# Substitutions in a minibinder against a YgiT-type zinc finger protein

The binder covers a mixed surface on its target, a bacterial YgiT-type zinc finger domain-containing protein. A target helix and neighbouring strands present hydrophobic side chains alongside charged ones, and loops, including the N-terminal segment, complete the site. All structures and binding effects described here are computed rather than measured, and may be mistaken.

Target sequence: MKCLHCRGEMARGFAPFHVDRSGCHIVLDTVPAWICGQCGEAYFEEREVDAIQDLIRSVEQNAKKLAATG

Starting 80-residue minibinder: SNNMTVSEKVDFVLIWLGAAQSNYEEAIAEGDEKKIKFYKKVVDAIVKFLEVVGDPKHPDFLERLEKAVDLIEEFIANKQ

Folding the sequences together gives this model.
Amino acid sequence: MKCLHCRGEMARGFAPFHVDRSGCHIVLDTVPAWICGQCGEAYFEEREVDAIQDLIRSVEQNAKKLAATG
Amino acid sequence: SNNMTVSEKVDFVLIWLGAAQSNYEEAIAEGDEKKIKFYKKVVDAIVKFLEVVGDPKHPDFLERLEKAVDLIEEFIANKQ
């Protein structure tokens, strides 16, 4: 795996993931990833991305339910 | 794609770029020419957008972003 930013070598490791969606702040502390040894960018594989996207959808749906109770 | 803001589209491209690159490299290793051709298009569009990701005022910013999003969505659909 080559880094698309700096062409550094990538190694297996763990990285945080965070995103803000619709008033929610989602943080995962340790997600399996490729880590660039030169620039530190984290790349996720399809398995991790699918899980993250499912999590984001679930959080958005439940946040809407909570907003509706007010 | 129609329901995403520009910021959400940028996030979408950034989250998927690793999976796209990994599948492209796997296709090369397997010698699957059909996948190689398509995944190269996806990766090239992502790289073209990354050239301007830090410059939202670049005249091609939105065009390159939309191209990358569209190809990633096609990539996701073809994986099913």

The binder's first helix supplies most of the starting interface, reaching from target F17, V49 and I52 to target M1 and L4. Below, target residues are always labelled as such; all others belong to the binder.

## I to L at position 15 and W to N at position 16

This design ranks lower than the start. In the first helix, I15 originally rests against target F17, V49 and I52, and W16 against target V49. The variant cannot be placed reliably, but small, polar asparagine plausibly gives up hydrophobic coverage.

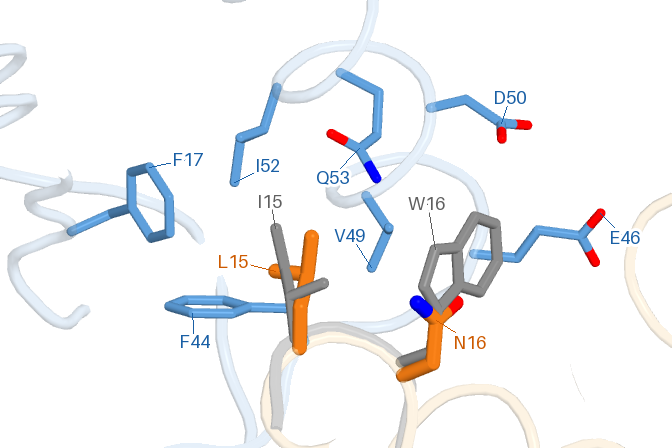
Leucine 15 and asparagine 16 overlaid on the earlier pose near target F17, V49 and I52, with old side chains gray, new ones orange and target residues blue. Dashes in these pictures mark polar contacts in a single prediction; a bond that most other predictions lack is treated as absent in the text.

## L to I at position 17 and A to I at position 19

Together these substitutions are predicted to be harmful. L17 contacts target L4 and Y43, while A19 makes a backbone hydrogen bond with target F44. No dependable pose emerges; β-branched isoleucines may suit this closely apposed stretch of helix poorly.

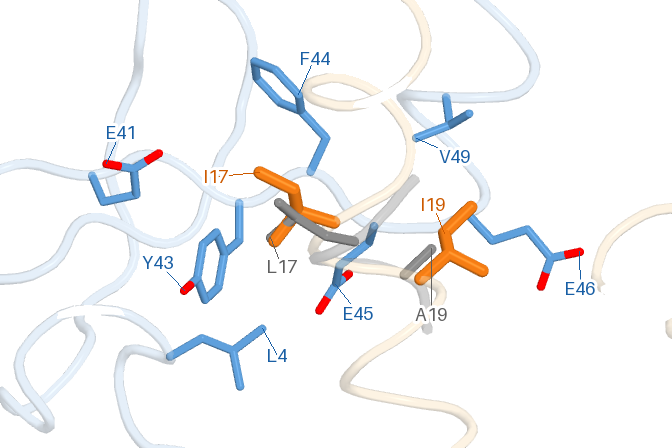
Isoleucines substituted at positions 17 and 19, near target L4, Y43, F44 and E46.

## I to D at position 15

The design is a poorer predicted binder than the start. Its binding geometry is uncertain, but aspartate would bring a charge against target F17, V49 and I52, where nonpolar neighbours cannot compensate for the water it sheds.

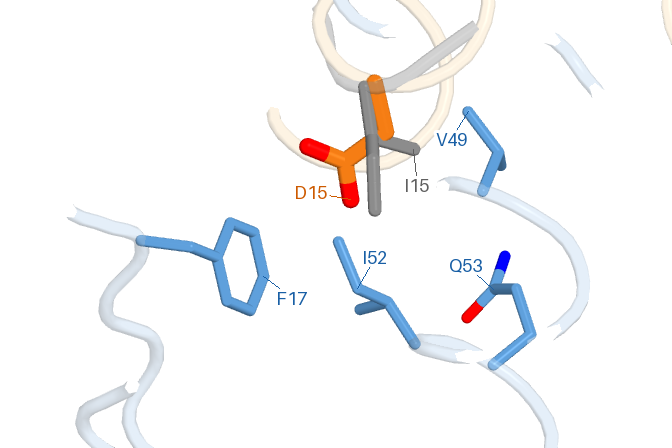
Aspartate replacing I15, overlaid on the earlier pose beside target F17, V49 and I52.

## F to S at position 12 and Q to R at position 21

This pair ranks below the start. F12 only grazes target Q53, whereas Q21 lies against target M1 and L4. Either the lost ring or the longer, charged arginine could be responsible, and there is no trustworthy pose to distinguish them.

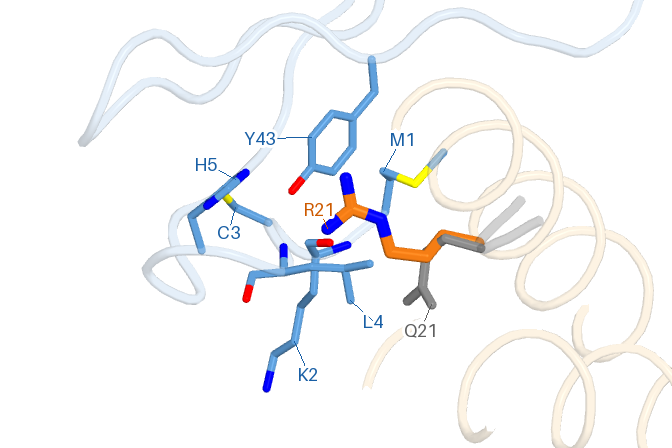
Arginine replacing Q21, superimposed on the earlier pose near target M1 and L4.

## I to F at position 15 and E to I at position 25

This design is expected to be a weaker binder than the start, and its placement is unresolved. Phenylalanine may crowd the patch around target V49, while isoleucine's side chain cannot reproduce the hydrogen bonds from E25 to the backbone of target M1 and K2.

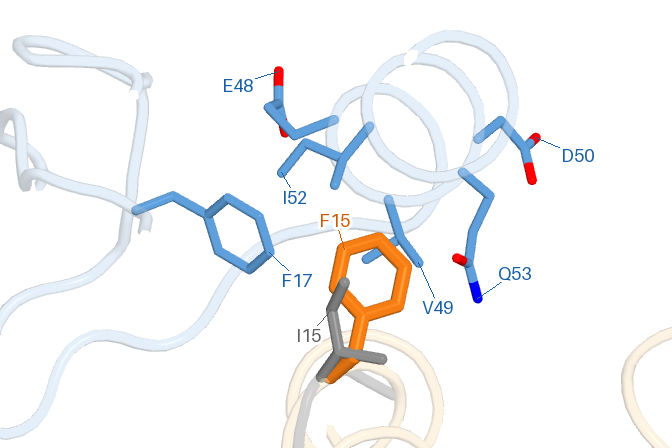
Phenylalanine replacing I15, overlaid on the earlier pose against target F17, V49 and I52.

## W to V at position 16 and L to F at position 17

The combination ranks lower, leaving the start as the best design so far. Valine may cover target V49 less well than tryptophan, and phenylalanine may be too bulky beside target L4 and Y43, although no reliable structure confirms either idea.

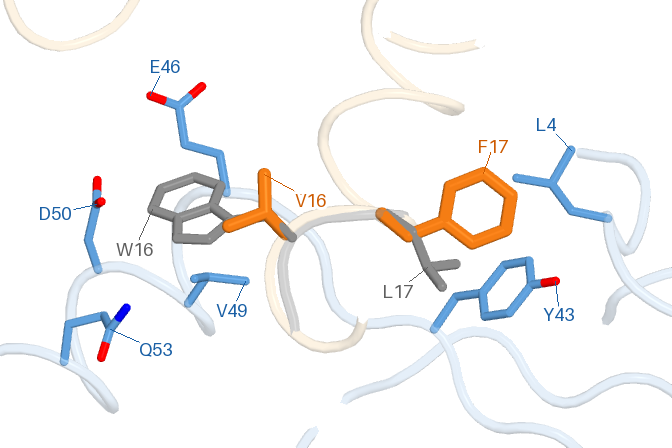
Valine 16 and phenylalanine 17 laid over the earlier pose near target L4, Y43 and V49.

## I to L at position 15 and K to R at position 79

This design is a far better predicted binder, and both substitutions carry forward. L15 retains the contacts with target F17, V49 and I52 and also reaches target Q53. Near the binder's C-terminus, R79 keeps the salt bridge to target E46 and adds target D50, as suits arginine's broad charged group. Neither substitution can be credited alone, but the result suggests that asparagine was the liability when leucine was paired with N16.

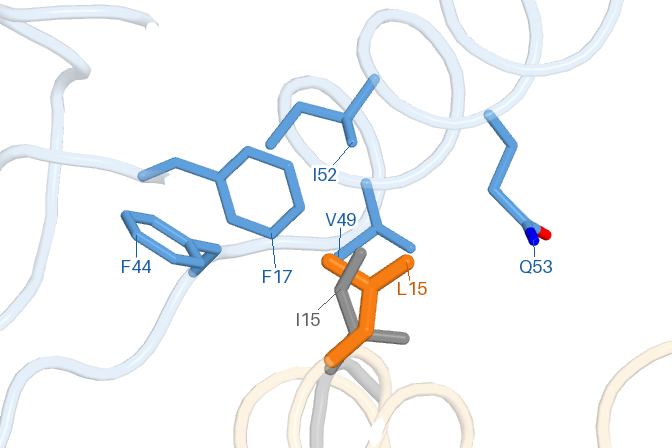
Leucine replacing I15 among target F17, V49, I52 and Q53.

## L to G at position 17 and A to P at position 19

The pair is predicted to be helpful and is retained. L17 leans on target Y43, which G17 scarcely reaches. P19 loses alanine's backbone hydrogen bond to target F44 but adds contact with target V49 alongside target E46. Both new residues usually destabilize helices, and the contacts do not fully explain the gain.

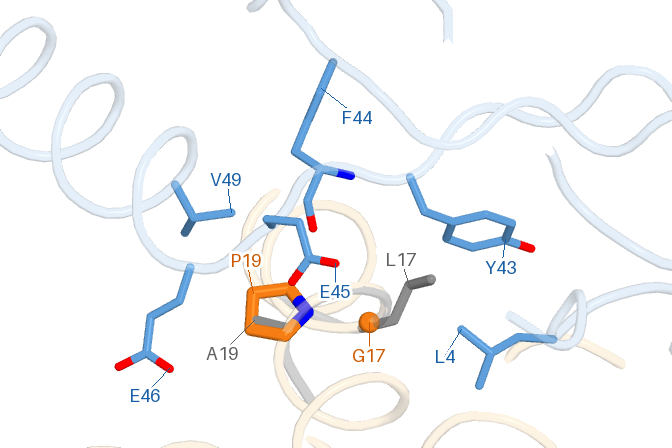
Glycine and proline substituted at positions 17 and 19, beside target Y43, F44, E46 and V49.

## P to A at position 19 and V to A at position 69

These substitutions are predicted to be harmless, ranking about level with the best design so far, and are not kept. A19 recovers the hydrogen bond to target F44 but loses target V49, possibly an even exchange here. Position 69, in the third helix, has no persistent target contact with either side chain.

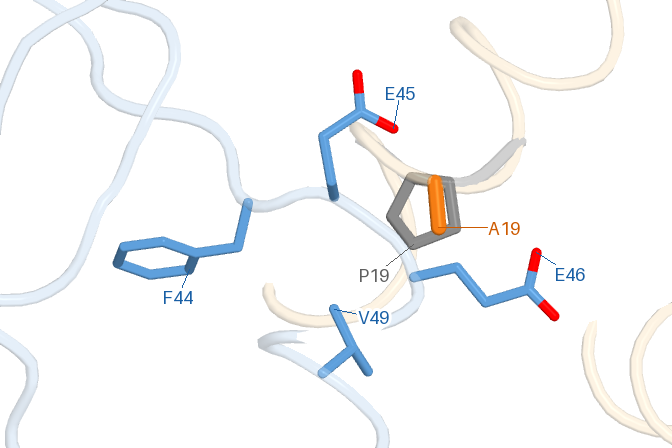
Alanine replacing P19 near target F44, E46 and V49.

## F to Y at position 75

This design ranks higher and becomes the best design so far. In the third helix, F75 makes no lasting target contact, whereas Y75 lies against target E46 and hydrogen-bonds to it, presumably through the added hydroxyl. The first helix also gains: F12 packs against target Q53, and W16 contacts target E46 and hydrogen-bonds to target Q53.

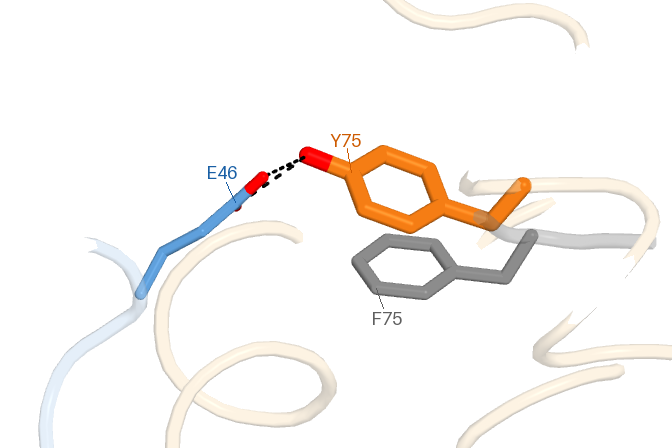
Tyrosine replacing F75 beside target E46.

## F to Y at position 12 and Y to R at position 75

The result is a poorer predicted binder. Y12 largely withdraws from target Q53, and R75 exchanges tyrosine's packing and hydrogen bond for a salt bridge with target E46. W16 also loses target Q53, and N23 its hydrogen bond to target E46. Charge pairing apparently does not offset these losses.

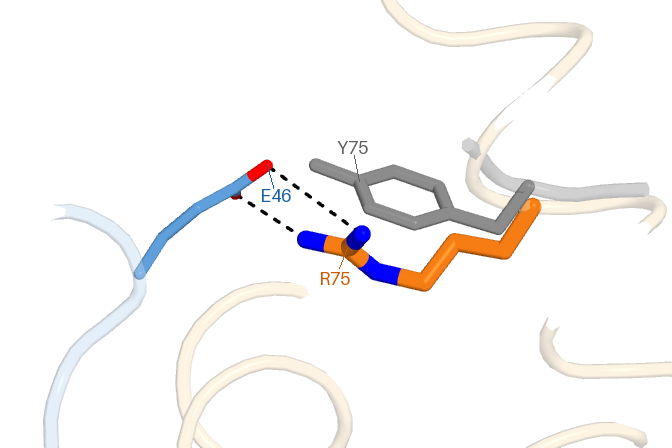
Arginine replacing Y75 beside target E46.

## P to A at position 19

Made alone, this substitution is predicted to be harmful. Alanine again trades target V49 for the hydrogen bond to target F44, but now W16 also loses packing against target Q53, and V47 against target L4. Since the earlier reversal, accompanied by A69, is neutral, proline's advantage seems to depend on the surrounding sequence.

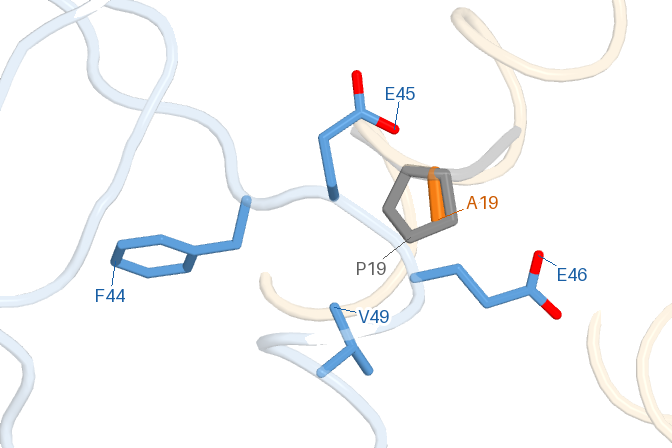
Alanine in place of P19, with target F44, E45, E46 and V49.

## E to L at position 25 and L to P at position 50

This design ranks far lower and has no credible bound pose. Leucine's side chain cannot replace the hydrogen bond from E25 to the backbone of target K2. L50 only brushes target L4, so any harm from proline more likely comes from distorting the second helix.

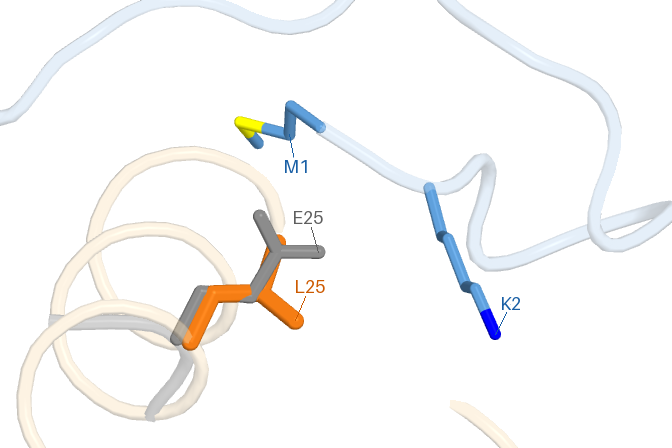
Leucine replacing E25, overlaid on the earlier pose near target M1 and K2.

## W to N at position 16

The variant is expected to be a weaker binder. W16 spans target E46, V49 and Q53, hydrogen-bonding to the last, while N16 only skims target V49 and Q53. F12 and Y75 lose packing too, suggesting that the large indole ring supports nearby contacts.

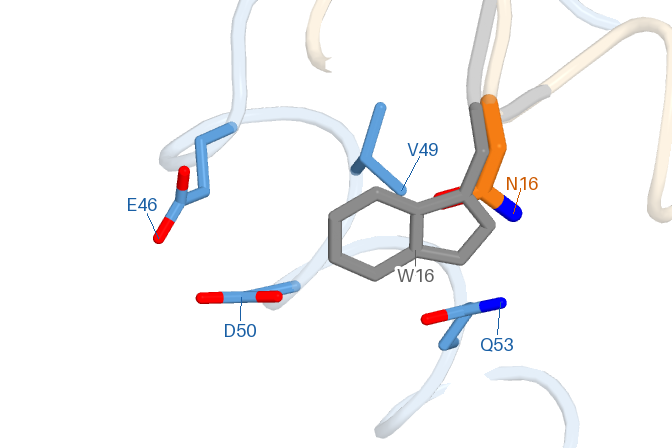
Asparagine replacing W16 opposite target E46, V49 and Q53.

## D to N at position 11 and Y to R at position 75

This pair is predicted to be very harmful. In the first helix, D11 touches target V19 and forms a salt bridge with target R21, which neutral asparagine cannot sustain. Arginine again removes the ring beside target E46. With the pose uncertain, the two effects cannot be separated.

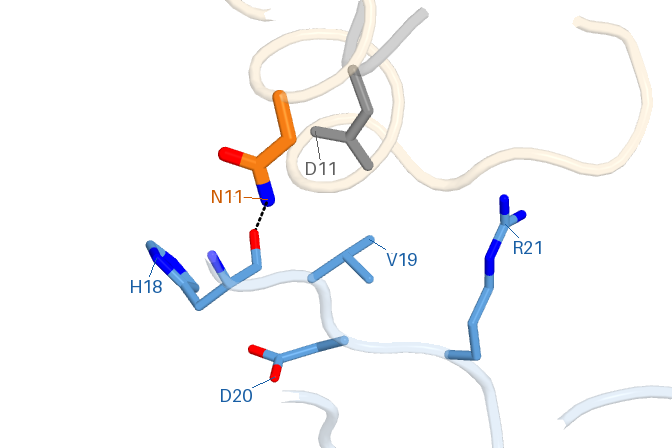
Asparagine replacing D11 near target V19 and R21.

## W to I at position 16 and E to W at position 25

This design is a much poorer predicted binder, with no well-defined placement. Isoleucine lacks tryptophan's reach and cannot hydrogen-bond to target Q53 through its side chain. Bulky W25 probably disrupts the fit of glutamate against target M1 and the backbone of target K2.

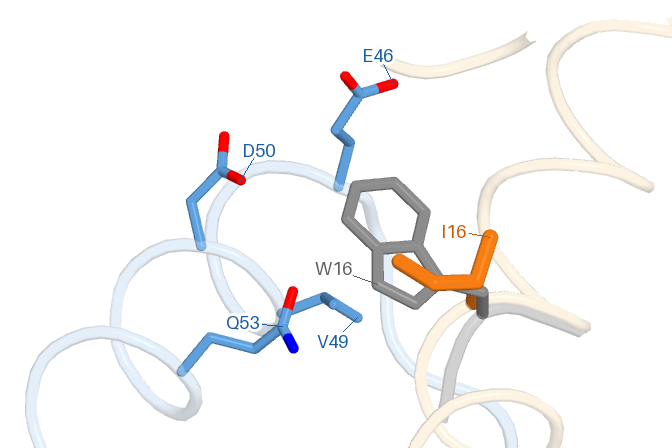
Isoleucine replacing W16, superimposed on the earlier pose near target E46, V49 and Q53.

## Q to N at position 21 and R to K at position 79

The design ranks far below the best design so far. Local contacts do not explain this: N21 still touches target M1 and L4 and gains a hydrogen bond to the backbone of target K2, while K79 still pairs with target E46 and D50. Elsewhere, F12 loses its packing and W16 its hydrogen bond with target Q53, and S22 loses target M1, perhaps reflecting a shifted first helix.

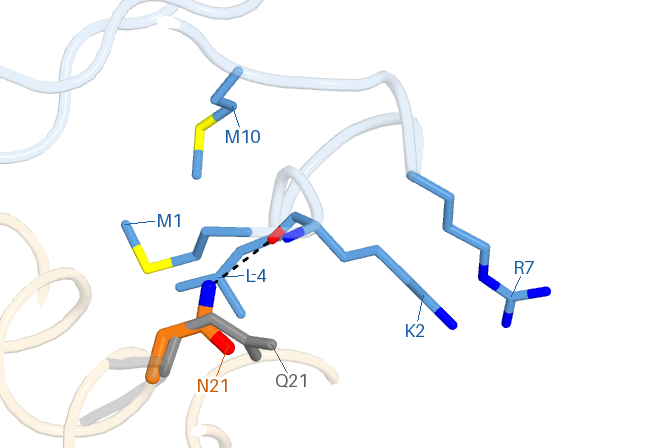
Asparagine replacing Q21 beside target M1, K2 and L4.

## The final design and what the target favors

The best design overall ranks far higher than the start and has a confidently predicted interface. It carries I to L at position 15, L to G at position 17, A to P at position 19, F to Y at position 75 and K to R at position 79.

Final sequence: SNNMTVSEKVDFVLLWGGPAQSNYEEAIAEGDEKKIKFYKKVVDAIVKFLEVVGDPKHPDFLERLEKAVDLIEEYIANRQ

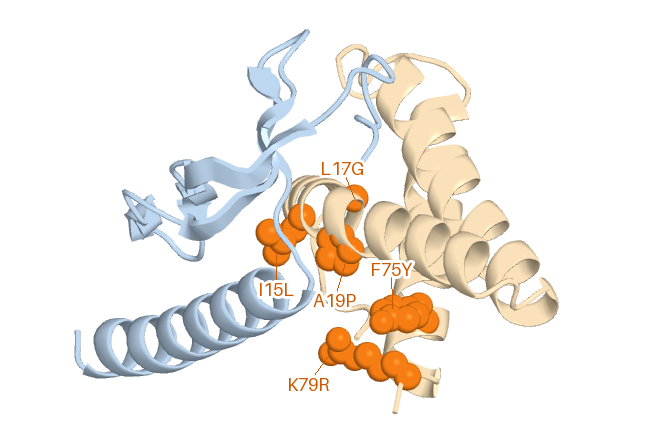
The final complex, with the target pale blue, the binder pale orange and side chains that differ from the start as orange spheres.

The predictions favor a hydrophobic centre on the first helix: leucine at position 15 against target F17, V49 and I52, tryptophan at 16 across target E46, V49 and Q53, and, in the final context with G17, proline at 19. Around it they favor complementary polar groups, with Y75 hydrogen-bonding to target E46. Paired substitutions support, less directly, R79 facing target E46 and D50, D11 facing target R21, and Q21 and E25 at the target's N-terminus.

The same predictions argue against a negative charge at position 15 or a smaller side chain at 16 and, more tentatively, against arginine at 75, hydrophobic residues at 25 and proline at 50.